Fitting a helical minibinder to an Hpt domain

The site on the target, an Hpt domain-containing protein from Chitinibacteraceae, posed a mixed chemical problem: its hydrophobic side chains lay among charged and polar ones, which are costly to cover without supplying partners. Every statement about binding below was inferred from computed structures, and nothing was measured.

Target sequence: MGVEQDALRPALLDAELASVERALTEVRMQIGMDLRAELLGAFLPLLQETMQRLPVALAAGEAEQAVRYAHKLKGAALQLGAGQLADGCRQIEAAARGGLLDTAAAALPRVLQLGHGLLSRLKSQ

Starting binder, 65 residues: EINYLIVYFIESIKEDDDGEFLVDVIKRVLKNEDLSEEERRRKLIAIYYLGLLLELRNLIKRFRR

The predicted pose of the binder on its target:
């Protein structure tokens, strides 16, 4: 019974991972070639770098740099079916473009939670 | 011939919000010394088709509006 409320956060990550796996399967089916290694090989370093540098840019008031980091991760996340991660990046990007860095920082924890979970689960494969 | 296609593709996607990641994927394939030339060519063509599919998806979304 108590596990149900704790499982909501793991269930959110599980759903996000499943969406990524579906997107990779769709790429293989539609393109006729397995591009998993190529796509993840570019995505995981980008994700790790963004999680390290985006918080620093926001804390330093570097709105333009925060926009660049959030924009690039958003695009990659959409490509890989990570829709919740992309939505968090979109919120940070839009807020940073408007100079609303406190609003951007408020959206950051969700991005970090999803990003760390995806990084851990996709690296183990 | 493959280098010409790669340059042309990169120029066509650089202004797309989604294309920046595919450029990174292309760069990784270009730098992967373990690939034969034929394997490299097939992967680059596959990434090009993926880019076209993404552009079509974006067009369909705009059409529905």

The binder began with two helices against the target. On helix 2, Phe21 sat among target Leu39, Ala42, Phe43, Ala76 and Gln79, while Asp24 paired with target Lys72. On helix 3, Lys43 paired with target Glu38, and Leu50 met target Val27 and Ile31. Each design was made from, and compared with, the best so far, called the working design.

1. Carrying Lys27 to Arg and Ile47 to Leu, the binder formed a predicted interaction that roughly matched that of the working design. Position 27 made no lasting target contact with either side chain, and position 47 rested on target Leu35 with both. These conservative changes apparently altered little and were not kept.

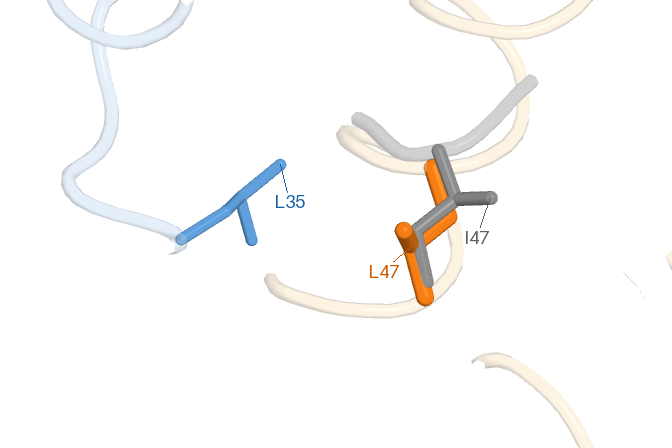
Ile47 to Leu beside target Leu35, with the old side chain gray, the new one orange and target residues blue. Throughout, dashed lines are the polar contacts of just the one model drawn; the text follows the consensus of the predictions, so the two can differ.

2. Once Phe21 to Ile and Val25 to Leu were introduced, the binder was predicted to become far weaker. Val25 had adjoined target Glu38 and Leu39, extending the patch covered by Phe21. The variant could not be placed reliably, so its contacts were unknown. Losing the broad aromatic ring was a plausible cause, although Leu25 may have contributed.

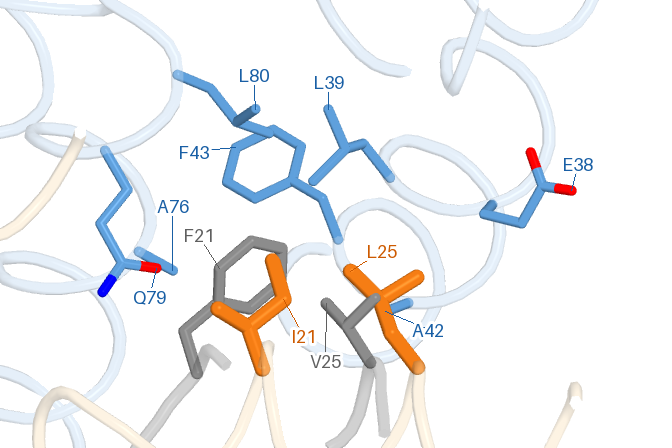
Phe21 to Ile and Val25 to Leu, with target Glu38, Leu39, Phe43 and Gln79.

3. Taken together, Arg42 to Tyr and Leu54 to Met appeared to strongly disfavor modelled binding. On helix 3, Arg42 had only grazed target Met33, and Leu54 had lain against target Gln79. No dependable bound arrangement emerged, and those modest contacts did not explain so large a loss.

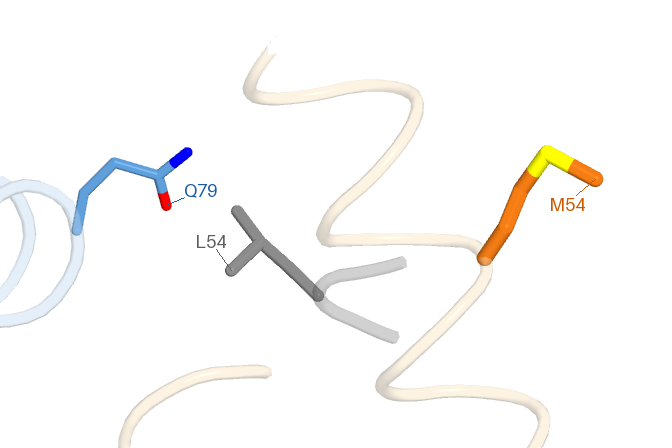
Leu54 to Met near target Gln79, with the variant overlaid on the earlier pose.

4. With Phe21 to Tyr and Val25 to Arg, the computed interaction was far weaker than the working design's. Both original side chains had touched target Leu39, whereas the variant's placement was uncertain. Adding a hydroxyl and a charge to this largely nonpolar patch could have been costly, since polar groups resist losing their water.

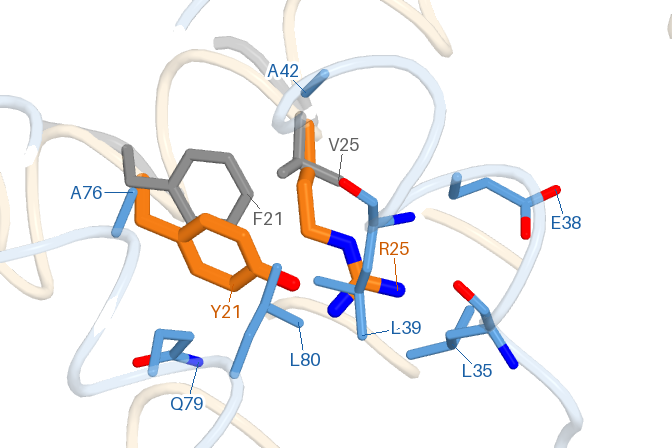
Phe21 to Tyr and Val25 to Arg, overlaid on the earlier pose, near target Glu38, Leu39 and Ala42.

5. After Asp17 to Ser and Leu50 to Val, the binder became weaker in prediction. Ser17 preserved a contact with target His71 and added a hydrogen bond to it. The shorter Val50 still reached target Ile31 but no longer Val27, and binder Lys43 left target Met33. The lost packing may have outweighed the new bond.

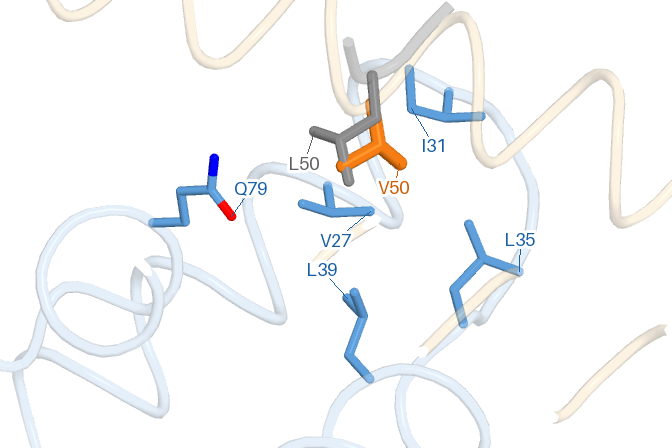
Leu50 to Val among target Val27, Ile31 and Leu35.

6. As a pair, Asp18 to Gln and Ile26 to Val appeared to favor predicted binding. On helix 2, Asp18 had merely brushed target Gly75, whereas Gln18 lay against target Leu78 and Gln79 and hydrogen-bonded to the latter. Binder Leu50 gained target Leu35, though binder Asp17 and Leu54 lost their contacts with target His71 and Gln79. Position 26 had no steady partner, so the longer, neutral Gln18 was the likelier, but unproven, contributor. Both changes entered the working design.

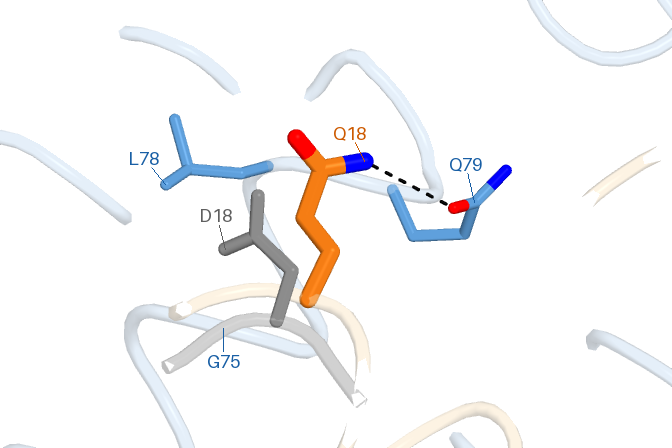
Asp18 to Gln beside target Gly75, Leu78 and Gln79.

7. Bearing Phe21 to Tyr and Arg42 to Gln, the binder about equalled the working design in predicted strength. Tyr21 retained the ring's contacts except target Leu80 and hydrogen-bonded to the backbone of target Leu39, while Gln42 eased away from target Met33. This tolerance of tyrosine cast suspicion on Arg25 in design 4, although the background differed. Neither change was kept.

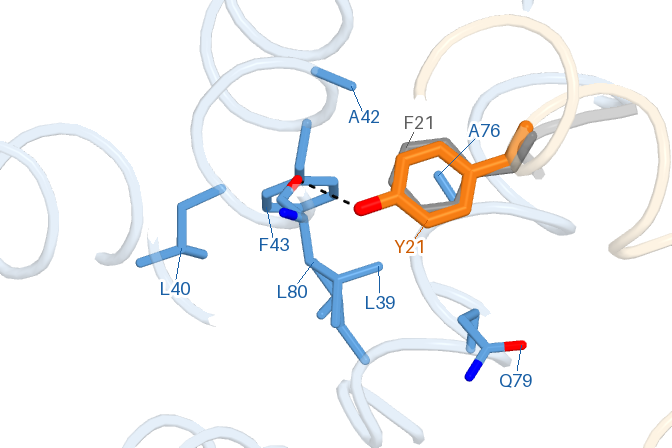
Phe21 to Tyr among target Leu39, Ala42, Phe43, Ala76 and Leu80.

8. Once Arg42 to Met and Lys43 to Tyr were made, expected binding became weaker. Met42 stayed on target Met33. Tyr43 added packing against target Leu35 but exchanged the salt bridge to target Glu38 for a hydrogen bond, and binder Val29 and Ala46 lost contacts nearby. A neutral ring was probably a poor substitute for the positive charge.

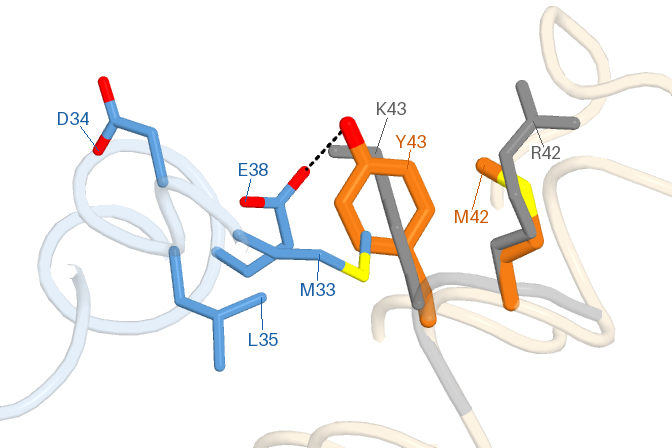
Lys43 to Tyr and Arg42 to Met near target Met33, Leu35 and Glu38.

9. In combination, Arg28 to Ala and Ile47 to Lys appeared to disfavor computed binding severely. Arg28, on helix 2, had covered target Gly41 and Ala42 and hydrogen-bonded to the glycine's backbone, while Ile47 had skimmed target Leu35. The variant had no trustworthy placement. Removing that bond or setting a charge beside leucine could each have been responsible.

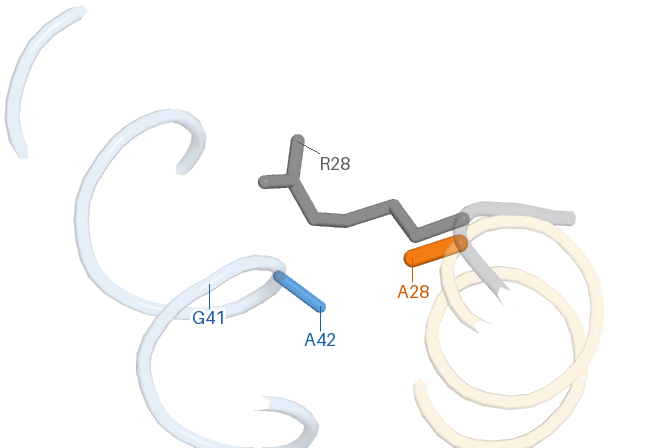
Arg28 to Ala opposite target Gly41 and Ala42.

10. Carrying Leu22 to Phe and Arg28 to Glu, the binder formed a far weaker modelled interaction. Position 22 remained on target Gln79, but binder Gln18 shifted from target Leu78 to Gly75. Glu28 still touched target Gly41 and Ala42, yet lost the backbone hydrogen bond, which a carboxylate cannot donate. Together with design 9, this suggested a need for arginine there, without isolating it.

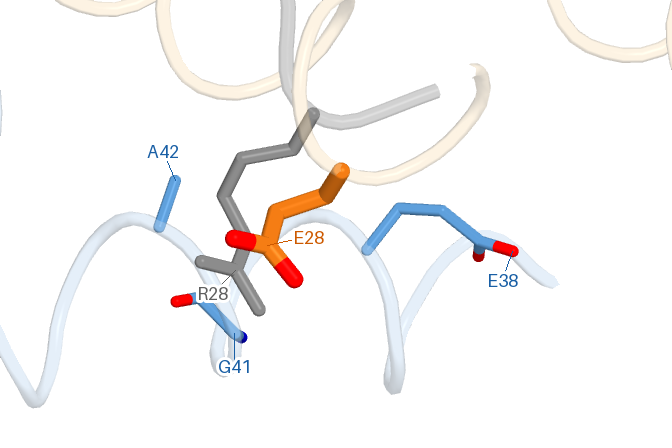
Arg28 to Glu near target Glu38, Gly41 and Ala42.

11. With Glu20 to Val and Val29 to Ala in place, the binder was predicted to become weaker. These helix 2 residues had leaned on target Lys72 and Glu38, respectively, and neither replacement held a contact, presumably for lack of reach. Binder Leu50 also parted from target Leu35.

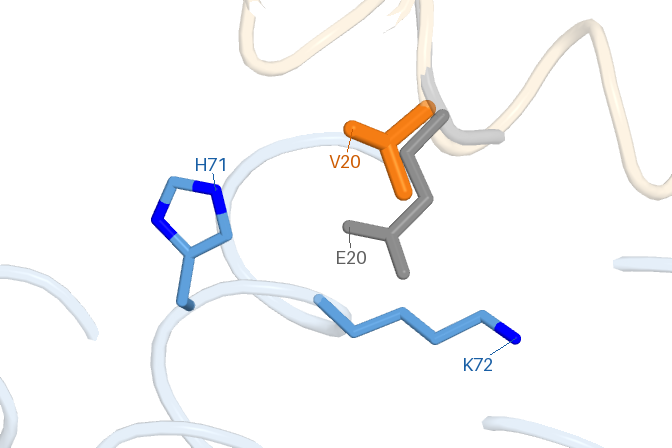
Glu20 to Val near target His71 and Lys72.

12. Taken together, Arg42 to Val and Arg57 to Glu appeared neutral for predicted binding. Valine met target Met33 as arginine had, and position 57 stayed off the interface. Neither positive charge seemed necessary, and the working design stood.

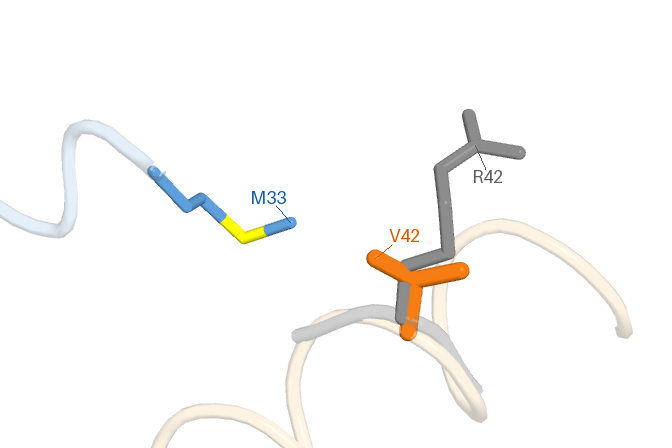
Arg42 to Val beside target Met33.

13. With Gln18 to Glu and Arg42 to Lys, the computed interaction approximately matched the working design's. Glu18 still lay on target Leu78 and Gln79 without the hydrogen bond, and Lys42 scarcely reached target Met33. At position 18, length therefore seemed more important than neutrality or that bond. Neither change was adopted.

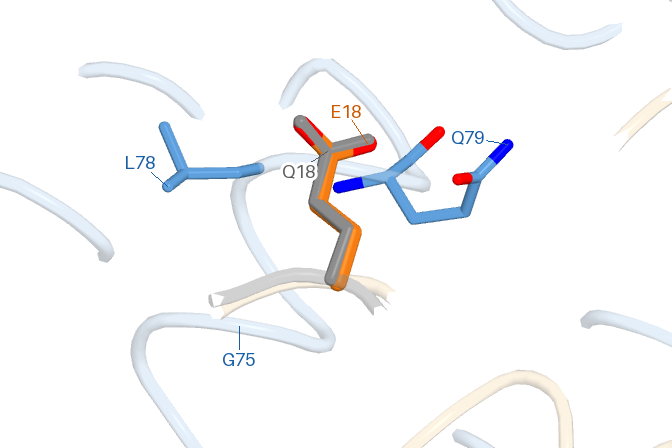
Gln18 to Glu beside target Gly75, Leu78 and Gln79.

14. Once Gln18 to Leu and Phe21 to Leu were introduced, modelled binding became weaker. Leu18 gave up target Leu78 and the hydrogen bond to Gln79, while Leu21 no longer reached target Leu39 or Gln79. Binder Leu22, Val29 and Leu50 also shed contacts. Hydrophobic character apparently could not make up for the altered shapes.

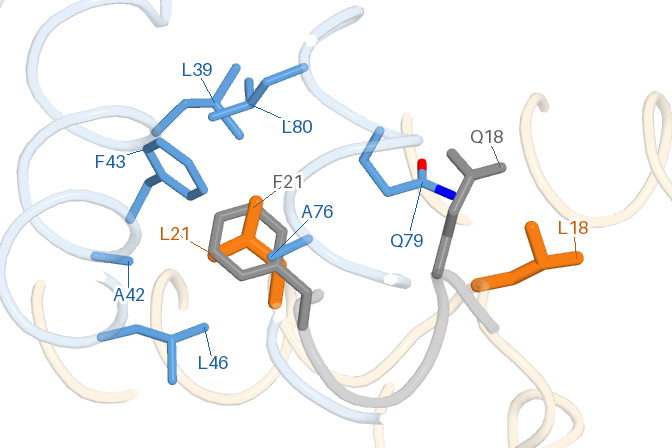
Phe21 to Leu and Gln18 to Leu, with target Leu39, Phe43, Ala76 and Gln79.

15. Jointly, Gln18 to Pro and Asp24 to Glu appeared to disfavor predicted binding greatly. Pro18 lost hold of target Leu78 and Gln79, and proline, lacking a backbone amide hydrogen, may have disturbed the helix. Glu24 kept its charge but lost the salt bridge to target Lys72, only grazing target Ala42. Either change could have driven the decline.

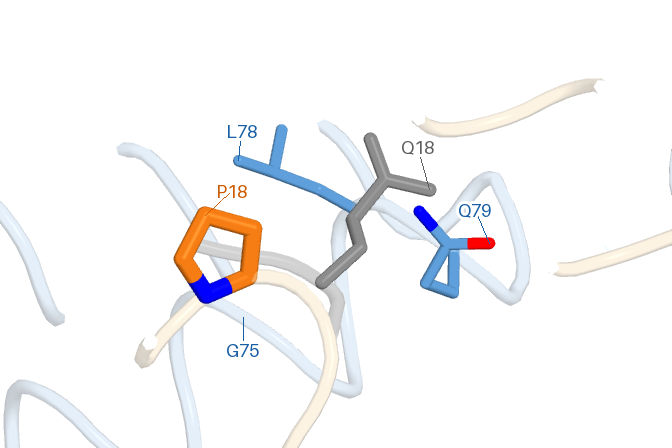
Gln18 to Pro near target Gly75, Leu78 and Gln79.

16. Carrying Glu20 to Gln and Tyr49 to Arg, the binder was expected to bind about as well as the working design. Gln20 left target Lys72 and just brushed His71, while Arg49, on helix 3, settled more fully against target Ile31. Gains and losses may have cancelled, and both changes were set aside.

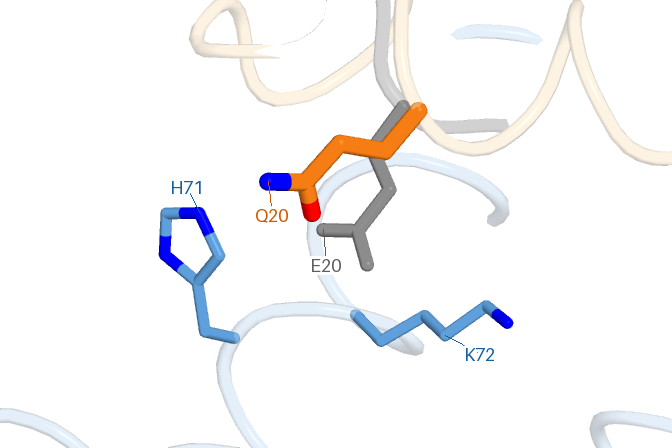
Glu20 to Gln near target His71 and Lys72.

17. After Asp17 to Glu and Glu33 to Pro, the binder became tighter in prediction. Asp17 by then formed a salt bridge with target Lys74. The longer Glu17 preserved it and also reached target Gly75 and Leu78, despite approaching the like-charged target Glu93. Pro33 had no lasting target contact but might have stiffened its loop, so the credit could not be divided. Both were carried forward.

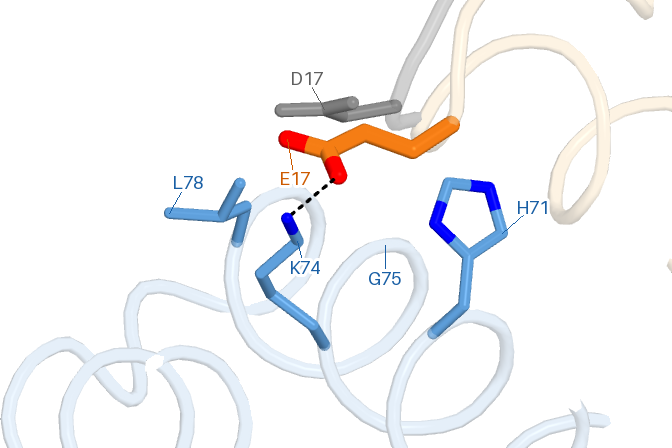
Asp17 to Glu among target His71, Lys74, Gly75 and Leu78.

18. As a pair, Lys43 to Ile and Ala46 to Phe appeared highly unfavorable for computed binding. Ile43 lost the salt bridge to target Glu38, from which binder Val25 also withdrew. The bulky Phe46 left target Met33 for Val27, Gln30 and Ile31, and new hydrogen bonds arose elsewhere. These added contacts perhaps reflected a shifted fit that could not repay the lost charge pair.

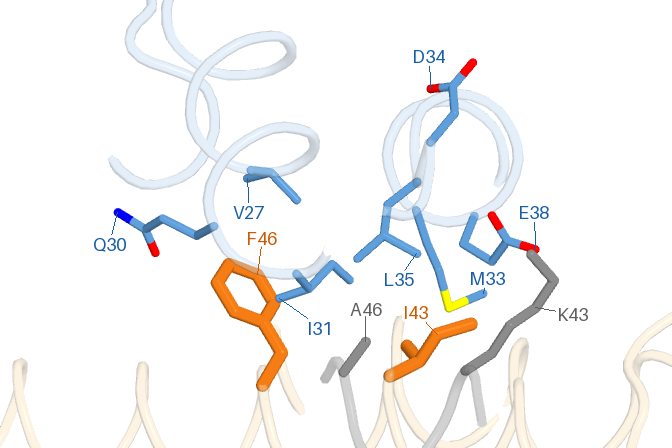
Ala46 to Phe and Lys43 to Ile, with target Val27, Ile31, Met33, Leu35 and Glu38.

19. With Tyr49 to Lys and Leu53 to Ile, the binder formed a stronger predicted interaction than the working design. Lys49 rested on target Ile31, as tyrosine by then did. Leu53 had only skimmed target Gln30 and Ile31, whereas Ile53 sat against Gln30. A closer fit of helix 3 may have helped, though neither change was tested alone. Both were kept.

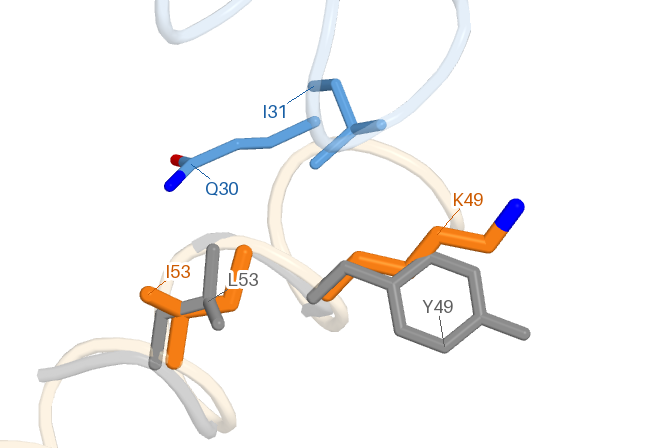
Leu53 to Ile and Tyr49 to Lys beside target Gln30 and Ile31.

Design 19 was the best overall, with predicted binding far better than at the start. It carried Asp17 to Glu, Asp18 to Gln, Ile26 to Val, Glu33 to Pro, Tyr49 to Lys and Leu53 to Ile.

Final binder: EINYLIVYFIESIKEDEQGEFLVDVVKRVLKNPDLSEEERRRKLIAIYKLGLILELRNLIKRFRR

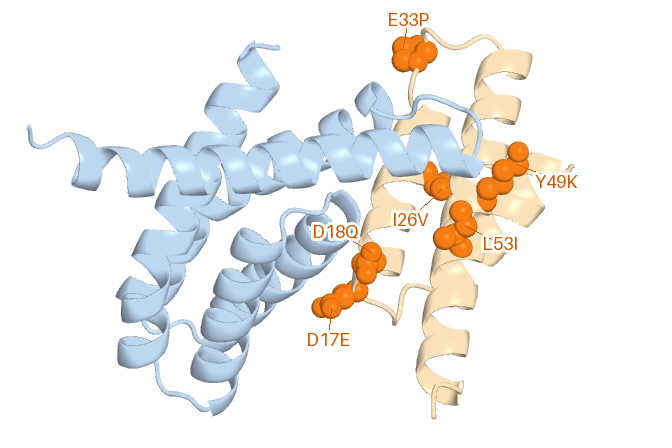
The final complex, with the target pale blue, the binder pale orange and side chains that differ from the start as orange spheres.

On binder helix 2, the predictions favored an aromatic ring at 21 for the patch around target Leu39 and Phe43, with a compact nonpolar residue at 25. They favored side chains long enough to reach target Leu78, namely glutamate at 17 and glutamine or glutamate at 18. Binder Asp24 suited target Lys72, and binder Arg28 suited the backbone of target Gly41.

On helix 3, they favored Lys43 opposite target Glu38, a small residue at 46, Leu50 across target Val27, Ile31 and Leu35, and Lys49 with Ile53 beside target Ile31 and Gln30. Binder position 42 accepted several side chains.

Because all changes came in pairs, these preferences remained inferences. Within that limit, the predictions argued against an aliphatic residue at binder position 21, a charge at 25, proline at 18, replacing Arg28, breaking the salt bridges at 24 and 43, or shortening the side chains at 20, 29 and 50.